# Reading the interface of a minibinder for mannitol-specific enzyme IIA

The target, a bacterial mannitol-specific phosphotransferase enzyme IIA component: MAIITAALVRLNAVAESKEDAIKMAGDLLVQAGRVAPAYVEGMLARERTMSTYMGNGVAIPHGEFENRADIFETGISVVQIPAGIVWEDEERAYLVIGIAAKADEHITVLSNLAEVVEEEENVALLVQTTDPQVIIERLDRPVEEV

The starting design, an 89-residue minibinder: SKLIRKIRRVIRKILFFIDEIVKGTLLITVDLRERIKDALENGDAEDYDEEELKEEDKILEKMQKASEKLRPEVRKIIKDFMDLVKKYN

The two are predicted to dock like this:
């Protein structure tokens, strides 16, 4: 099953707060059948432990270890927020990427995302695009299965 | 300064990934140990060597215990780092 699809991408979003953006990313995962609704509360709780802001305008909210039973299928959601939302230390997030990964895929999914968002040029492309396929093509990376 | 901000970004990244690696290790070890337990209780012995699975479970148990011990230590360092950032901002 693909980890990201058009149903998991929301372009041109406006968020009222960091928590609102996390809920948007989580709700995409719920609506796509990747997680139970309770996972969204886990994403909010995880953000409070240490922010998931990666730099370069990207945040990657995801749940805690204790939320693992709420993950049905690995999936990544993307909320593109062109105006940005204040996230951490006056830094703004323009891409909010929700992550739900099954146990054997978690580290790989995070590592692949970190590689993509490390490059400012990749992030700029993803923030500016009006085509969800551009986002899917850049973020749909192979994961190892057990 | 530029140096201080660069150092903070590096420390944050390292702490973030160490924490996520510990989480990932717990996820994998708990899942595999549950699969081994199920195989030993309900499986067909012709498909696997039970003694090998038990030995592998002992390694997984050590990994799980080490990760459980390490997780609060990493979280404490994260808290100390975040407190330091707040103090100087």

The site combines a nonpolar patch around the target's Met50, Met54 and Ile60, a polar cluster of Arg46, His62 and His106, and the ring of Phe65, flanked by Glu64 and Glu66. From the binder's helix 1, Phe16 and Phe17 cover the patch, Asp19 and Glu20 meet the cluster, and Lys23, Leu26, Leu27 and Val30 gather around the ring. Its helix 2 adds Arg71, Arg75 and Ile78.

All structures and binding effects here are predictions, and none of these binders has been made or tested. Every edit is to the binder, and each variant is built on the best design so far and compared with it.

## Helix 1, from the polar cluster to the target's Phe65

E20Q+L27V ranks lower than the starting design. The binder's Glu20 forms a salt bridge with the target's Arg46 and hydrogen bonds with His62 and His106, while Leu27 rests on the target's Phe65, Arg68, Ala103 and His106. Glutamine gives up the charge and valine shortens the reach. Either could matter, but the variant cannot be placed reliably on the target, so its contacts are unknown.

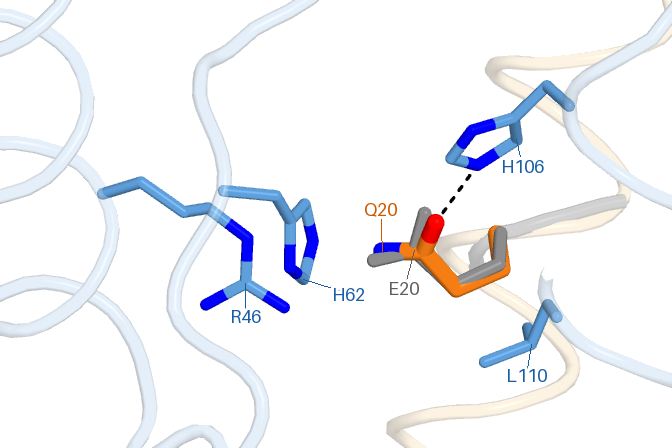
E20Q beside the target's Arg46, His62, His106 and Leu110, with the old side chain gray, the new one orange and target residues blue. Here and below, any dashes link polar atoms that lie close in one sampled model; only those that persist from model to model count as bonds in the text.

With D19W+E20N+L27Y+V30W, predicted affinity falls. Both acids that pair with the target's Arg46 disappear, and large rings replace two aliphatic side chains on its Phe65. Lost charge and crowding are both plausible causes, though the binding position is too uncertain to tell.

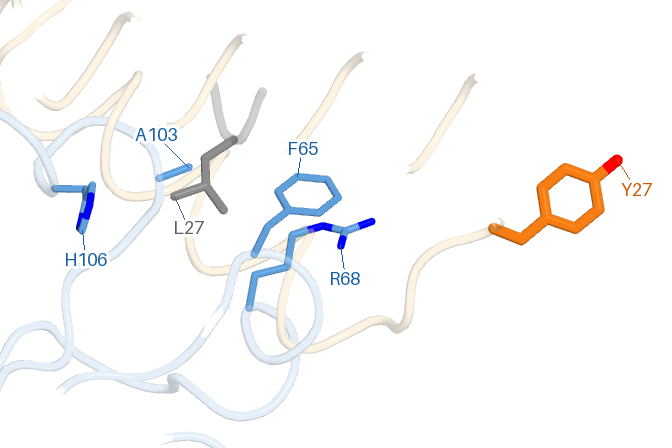
L27Y, overlaid on the earlier design's pose, with the target's Phe65, Arg68, Ala103 and His106.

K23R+R35Y is a poorer predicted binder. The binder's Lys23 donates a hydrogen bond to the backbone of the target's Gly63 and lies against Glu64, Phe65 and His106, whereas Arg35 has no lasting contact. Arginine's broader tip may fit badly at position 23, but no clear binding mode emerges, and the tyrosine could share the blame.

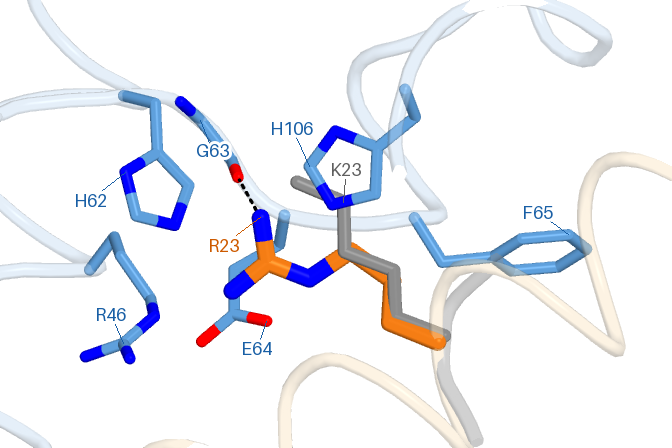
K23R among the target's Arg46, His62, Gly63, Glu64, Phe65 and His106.

D19M+E20L is predicted to destabilize the complex, and the docking becomes uncertain. Neither new side chain can pair with the target's Arg46 or hydrogen bond to its histidines as Glu20 does. Leucine might suit the nearby target Leu110, but it probably leaves those polar groups without a partner.

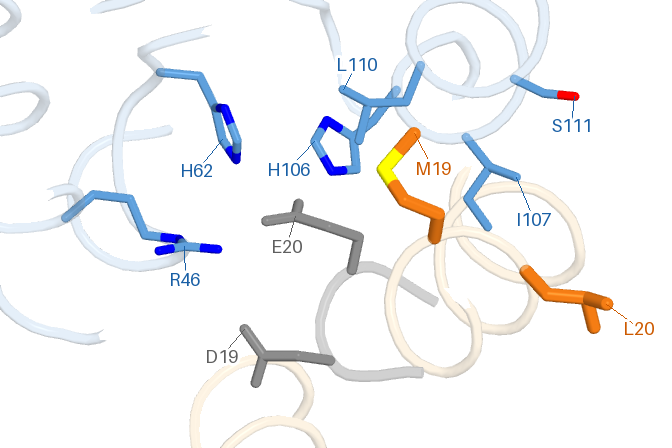
E20L and D19M, superimposed on the earlier pose, near the target's Arg46, His62, His106 and Leu110.

K23V ranks higher and becomes the best design so far. Valine gives up lysine's hydrogen bond and its contacts with the target's Glu64 and His106, keeping only Phe65. Elsewhere, the binder's Ile28 comes to rest on the target's Asp104. A compact nonpolar group may suit the ring better than a long charged one that is costly to strip of water. Losing a hydrogen bond is not always a setback.

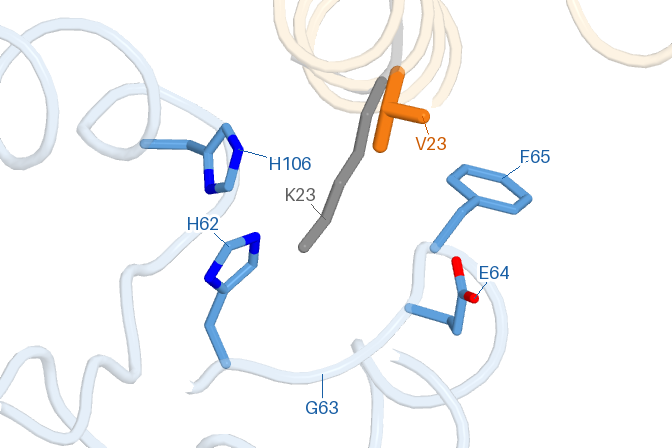
K23V next to the target's His62, Gly63, Glu64, Phe65 and His106.

## Along both helices, around the target's Arg46

M63I+M82E scores below the K23V design. The binder's Met63 has no regular target contact, and its Met82 only grazes the target's Thr49 and Glu88. With so little interface involved and no dependable model of the new complex, the contacts do not explain the result.

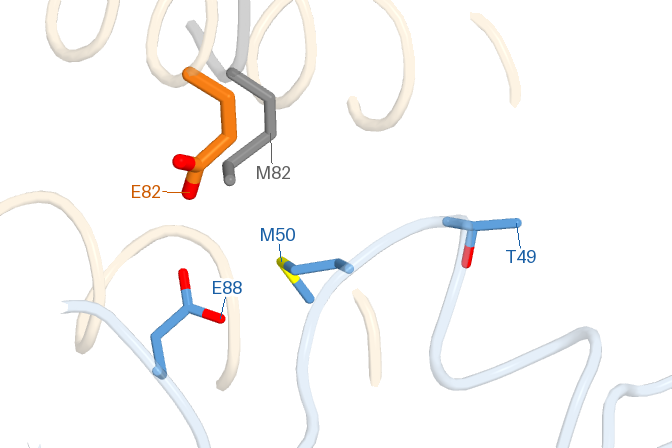
M82E with the target's Thr49, Met50 and Glu88.

Predicted affinity falls steeply for L3I+E20D+R71A+M82E. The binder's Leu3 is off the interface and Met82 at its fringe, but the other edits strike salt bridges. Aspartate keeps Glu20's charge with less reach toward the target's Arg46 and histidines, and alanine cannot replace Arg71's pairing with the target's Glu64 and Glu66. These are the likely suspects, although the pose is unresolved.

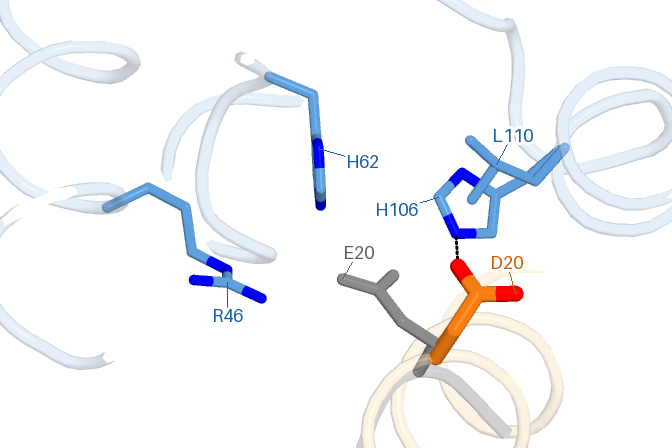
E20D facing the target's Arg46, His62, His106 and Leu110.

D19L ranks far lower. In the best design so far, the binder's Asp19 only brushes the target's Arg46. Leucine removes a negative charge near that arginine and the variant finds no reliable placement, yet so faint a contact hardly accounts for so large a drop.

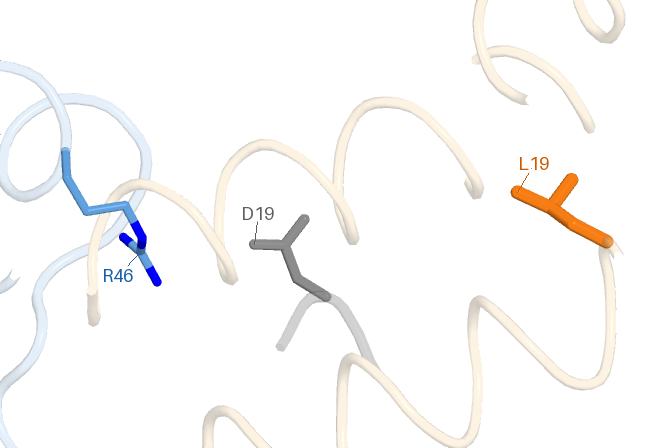
D19L, laid over the earlier design's pose, beside the target's Arg46.

V30P is a much poorer predicted binder. The binder's Val30 sits against the target's Phe65. Proline lacks the backbone NH that a helix uses for hydrogen bonding, so it may distort this stretch of helix 1 and disturb the neighbouring leucines too. Where the variant would sit is unclear.

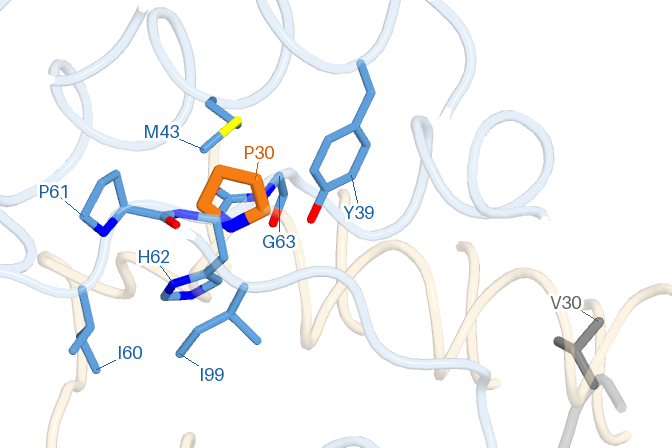
V30P, overlaid on the earlier pose, with target residues including Tyr39, Met43, Ile60 and His62.

G24K is predicted to destabilize the complex severely. The binder's Gly24 lies just within touching distance of the target's His106 and Ile107. Having no side chain may be what lets the helix approach so closely, and lysine would need room there. That remains an inference, since the variant has no trustworthy pose.

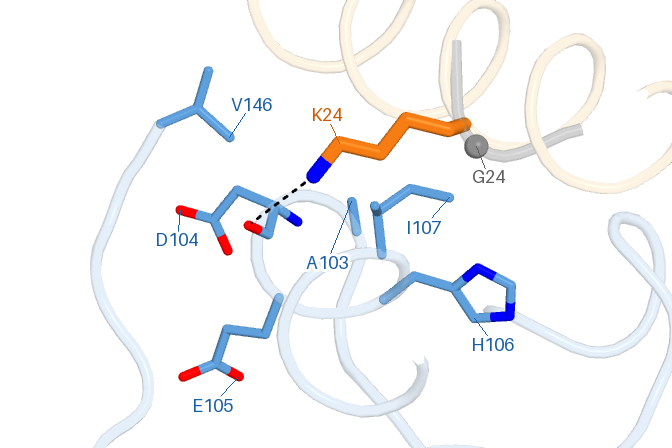
G24K near the target's Ala103, Asp104, Glu105, His106 and Ile107.

R75Y scores below the best design so far, with its placement in doubt. The binder's Arg75 has a mixed setting: it forms a salt bridge with the target's Glu64 and leans on Thr49, but also lies near the positive Arg46. Tyrosine removes repulsion and attraction together, and the result suggests that the salt bridge is worth more than the relief.

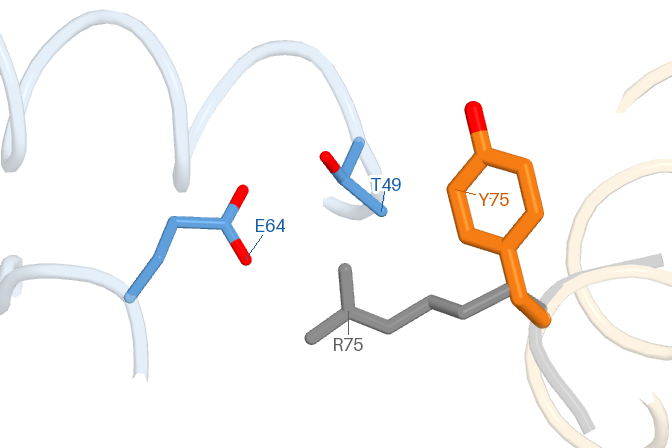
R75Y with the target's Thr49 and Glu64.

## Helix 2 and the flanks of the interface

A66E+S67A ranks higher, and both edits are carried forward. Neither binder position holds a steady target contact before or after, so the interface offers no direct explanation. Alanine favors a helix more than serine does, which might steady helix 2, but the two edits cannot be separated.

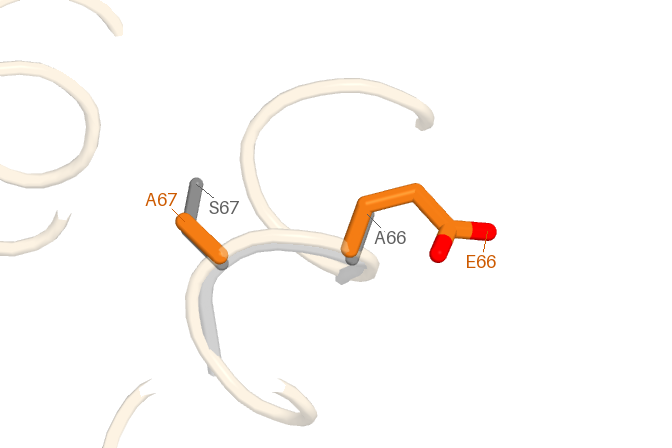
A66E and S67A on the binder, with no target residue close enough to draw.

D19E+I21V+L27I+R75I ranks much lower and yields no convincing pose. The binder's Asp19, which here forms a salt bridge with the target's Arg46, grows longer, while Ile21 has no steady target contact. Isoleucine reshapes position 27 against the target's Phe65 and cannot keep Arg75's pairing with the target's Glu64. Several modest losses may be adding up.

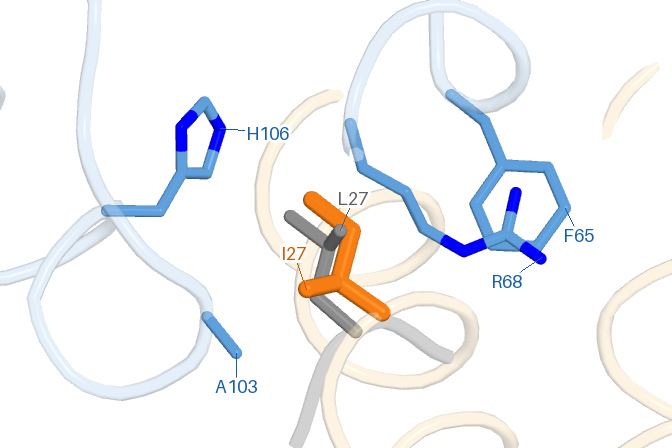
L27I beside the target's Phe65, Arg68, Ala103 and His106.

For L26Q+R71W, predicted affinity falls sharply. Glutamine puts a polar group where the binder's Leu26 covers the target's Phe65, and tryptophan puts a bulky neutral ring where Arg71 pairs with the target's Glu64 and Glu66. Both look chemically mismatched, though the uncertain docking singles out neither.

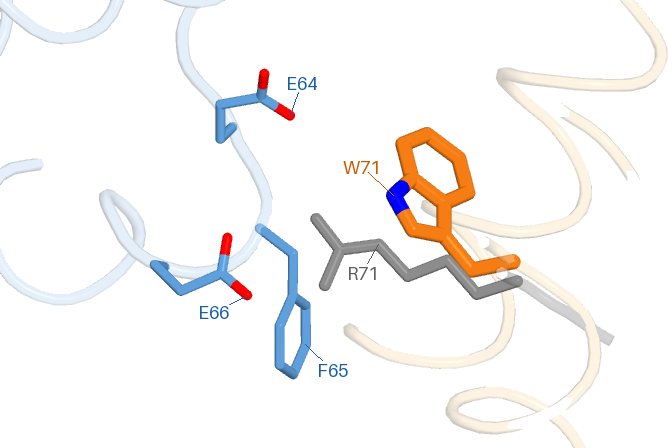
R71W by the target's Glu64, Phe65 and Glu66.

D19L+E56K is predicted to stabilize the complex and becomes the best design so far. Leucine trades Asp19's salt bridge for a light touch on the target's Arg46 and Thr49, and binder position 56 stays off the interface. The binder's Arg75 gains a hydrogen bond to the target's Thr49 and no longer sits close to Arg46, which may help.

D19L alone ranked far lower earlier. This time it arrives with E56K, in a design already carrying A66E+S67A, so its effect seems to depend on context.

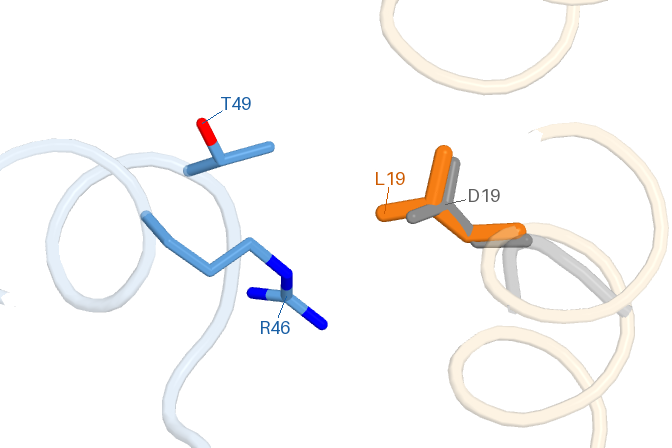
D19L alongside the target's Arg46 and Thr49.

F17L+L27I scores far below the best design so far. The binder's Phe17 packs against the target's Met54, a contact that leucine fails to hold. At position 27, isoleucine keeps the target's Phe65 and Ala103 but loses Arg68 and His106. Both swaps stay hydrophobic and both cover less of the target, suggesting that size and branching matter here.

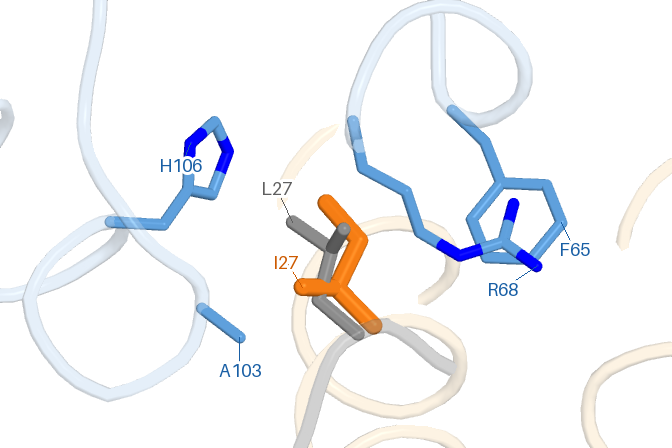
L27I with the target's Phe65, Arg68, Ala103 and His106.

R5K+V10I+M82E+K86E is a better predicted binder, and its edits are kept. Binder positions 5, 10 and 86 have no steady target contact in either form. At position 82, methionine's packing on the target's Met50 gives way to a glutamate near the target's Glu88, which looks unfavorable. However, the binder's Arg8 gains a salt bridge with the target's Asp89, perhaps outweighing that cost. M82E also appeared in two lower-ranked variants, and no single edit can take the credit.

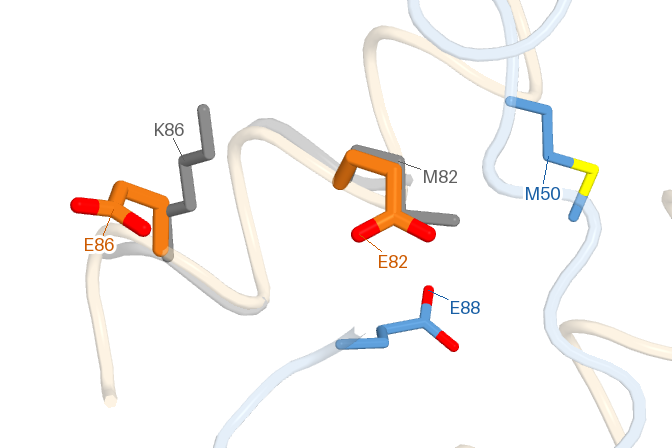
M82E and K86E near the target's Met50 and Glu88.

## The whole interface

The best design overall carries R5K+V10I+D19L+K23V+E56K+A66E+S67A+M82E+K86E. It ranks far higher than the start, and its interface is predicted with confidence.

Its sequence: SKLIKKIRRIIRKILFFILEIVVGTLLITVDLRERIKDALENGDAEDYDEEELKEKDKILEKMQKEAEKLRPEVRKIIKDFEDLVEKYN

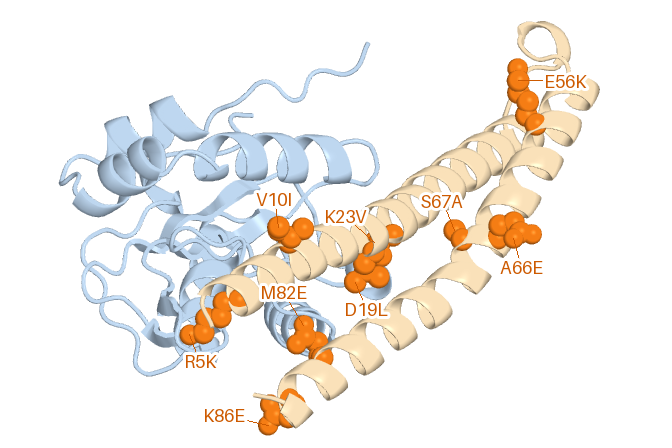
The final complex, with the target pale blue, the binder pale orange and side chains that differ from the start as orange spheres.

The predictions favor a helix with well-fitted nonpolar groups on either side of an acid. On one side, the binder's Phe16 spans the target's Met50, Thr52, Met54, Ile60 and His62, supported by Phe17 on Met54 and by Leu15 and Ile78 on Met50. On the other, the binder's Val23, Leu26, Leu27 and Val30 surround the target's Phe65. Valine at 23 is the only gain traced to a single edit.

Between them, the binder's Glu20 reaches the target's Arg46, His62 and His106. Every variant replacing Glu20 or Leu27 ranks lower, although each includes other edits too.

At the edges, the predictions favor positive charge facing the target's acids: binder Arg71 against Glu64 and Glu66, and Arg75 against Glu64. In the final model, the binder's Arg8, Arg9 and Arg12 also meet the target's Glu88 and Asp89, though they were never varied.

The predictions argue against a long side chain at binder position 24, proline at 30, and giving up the charge at 20, 71 or 75. They also call for caution with seemingly mild swaps at 17 and 27. Positions 19 and 82 give mixed results and are best judged together with the rest of the design.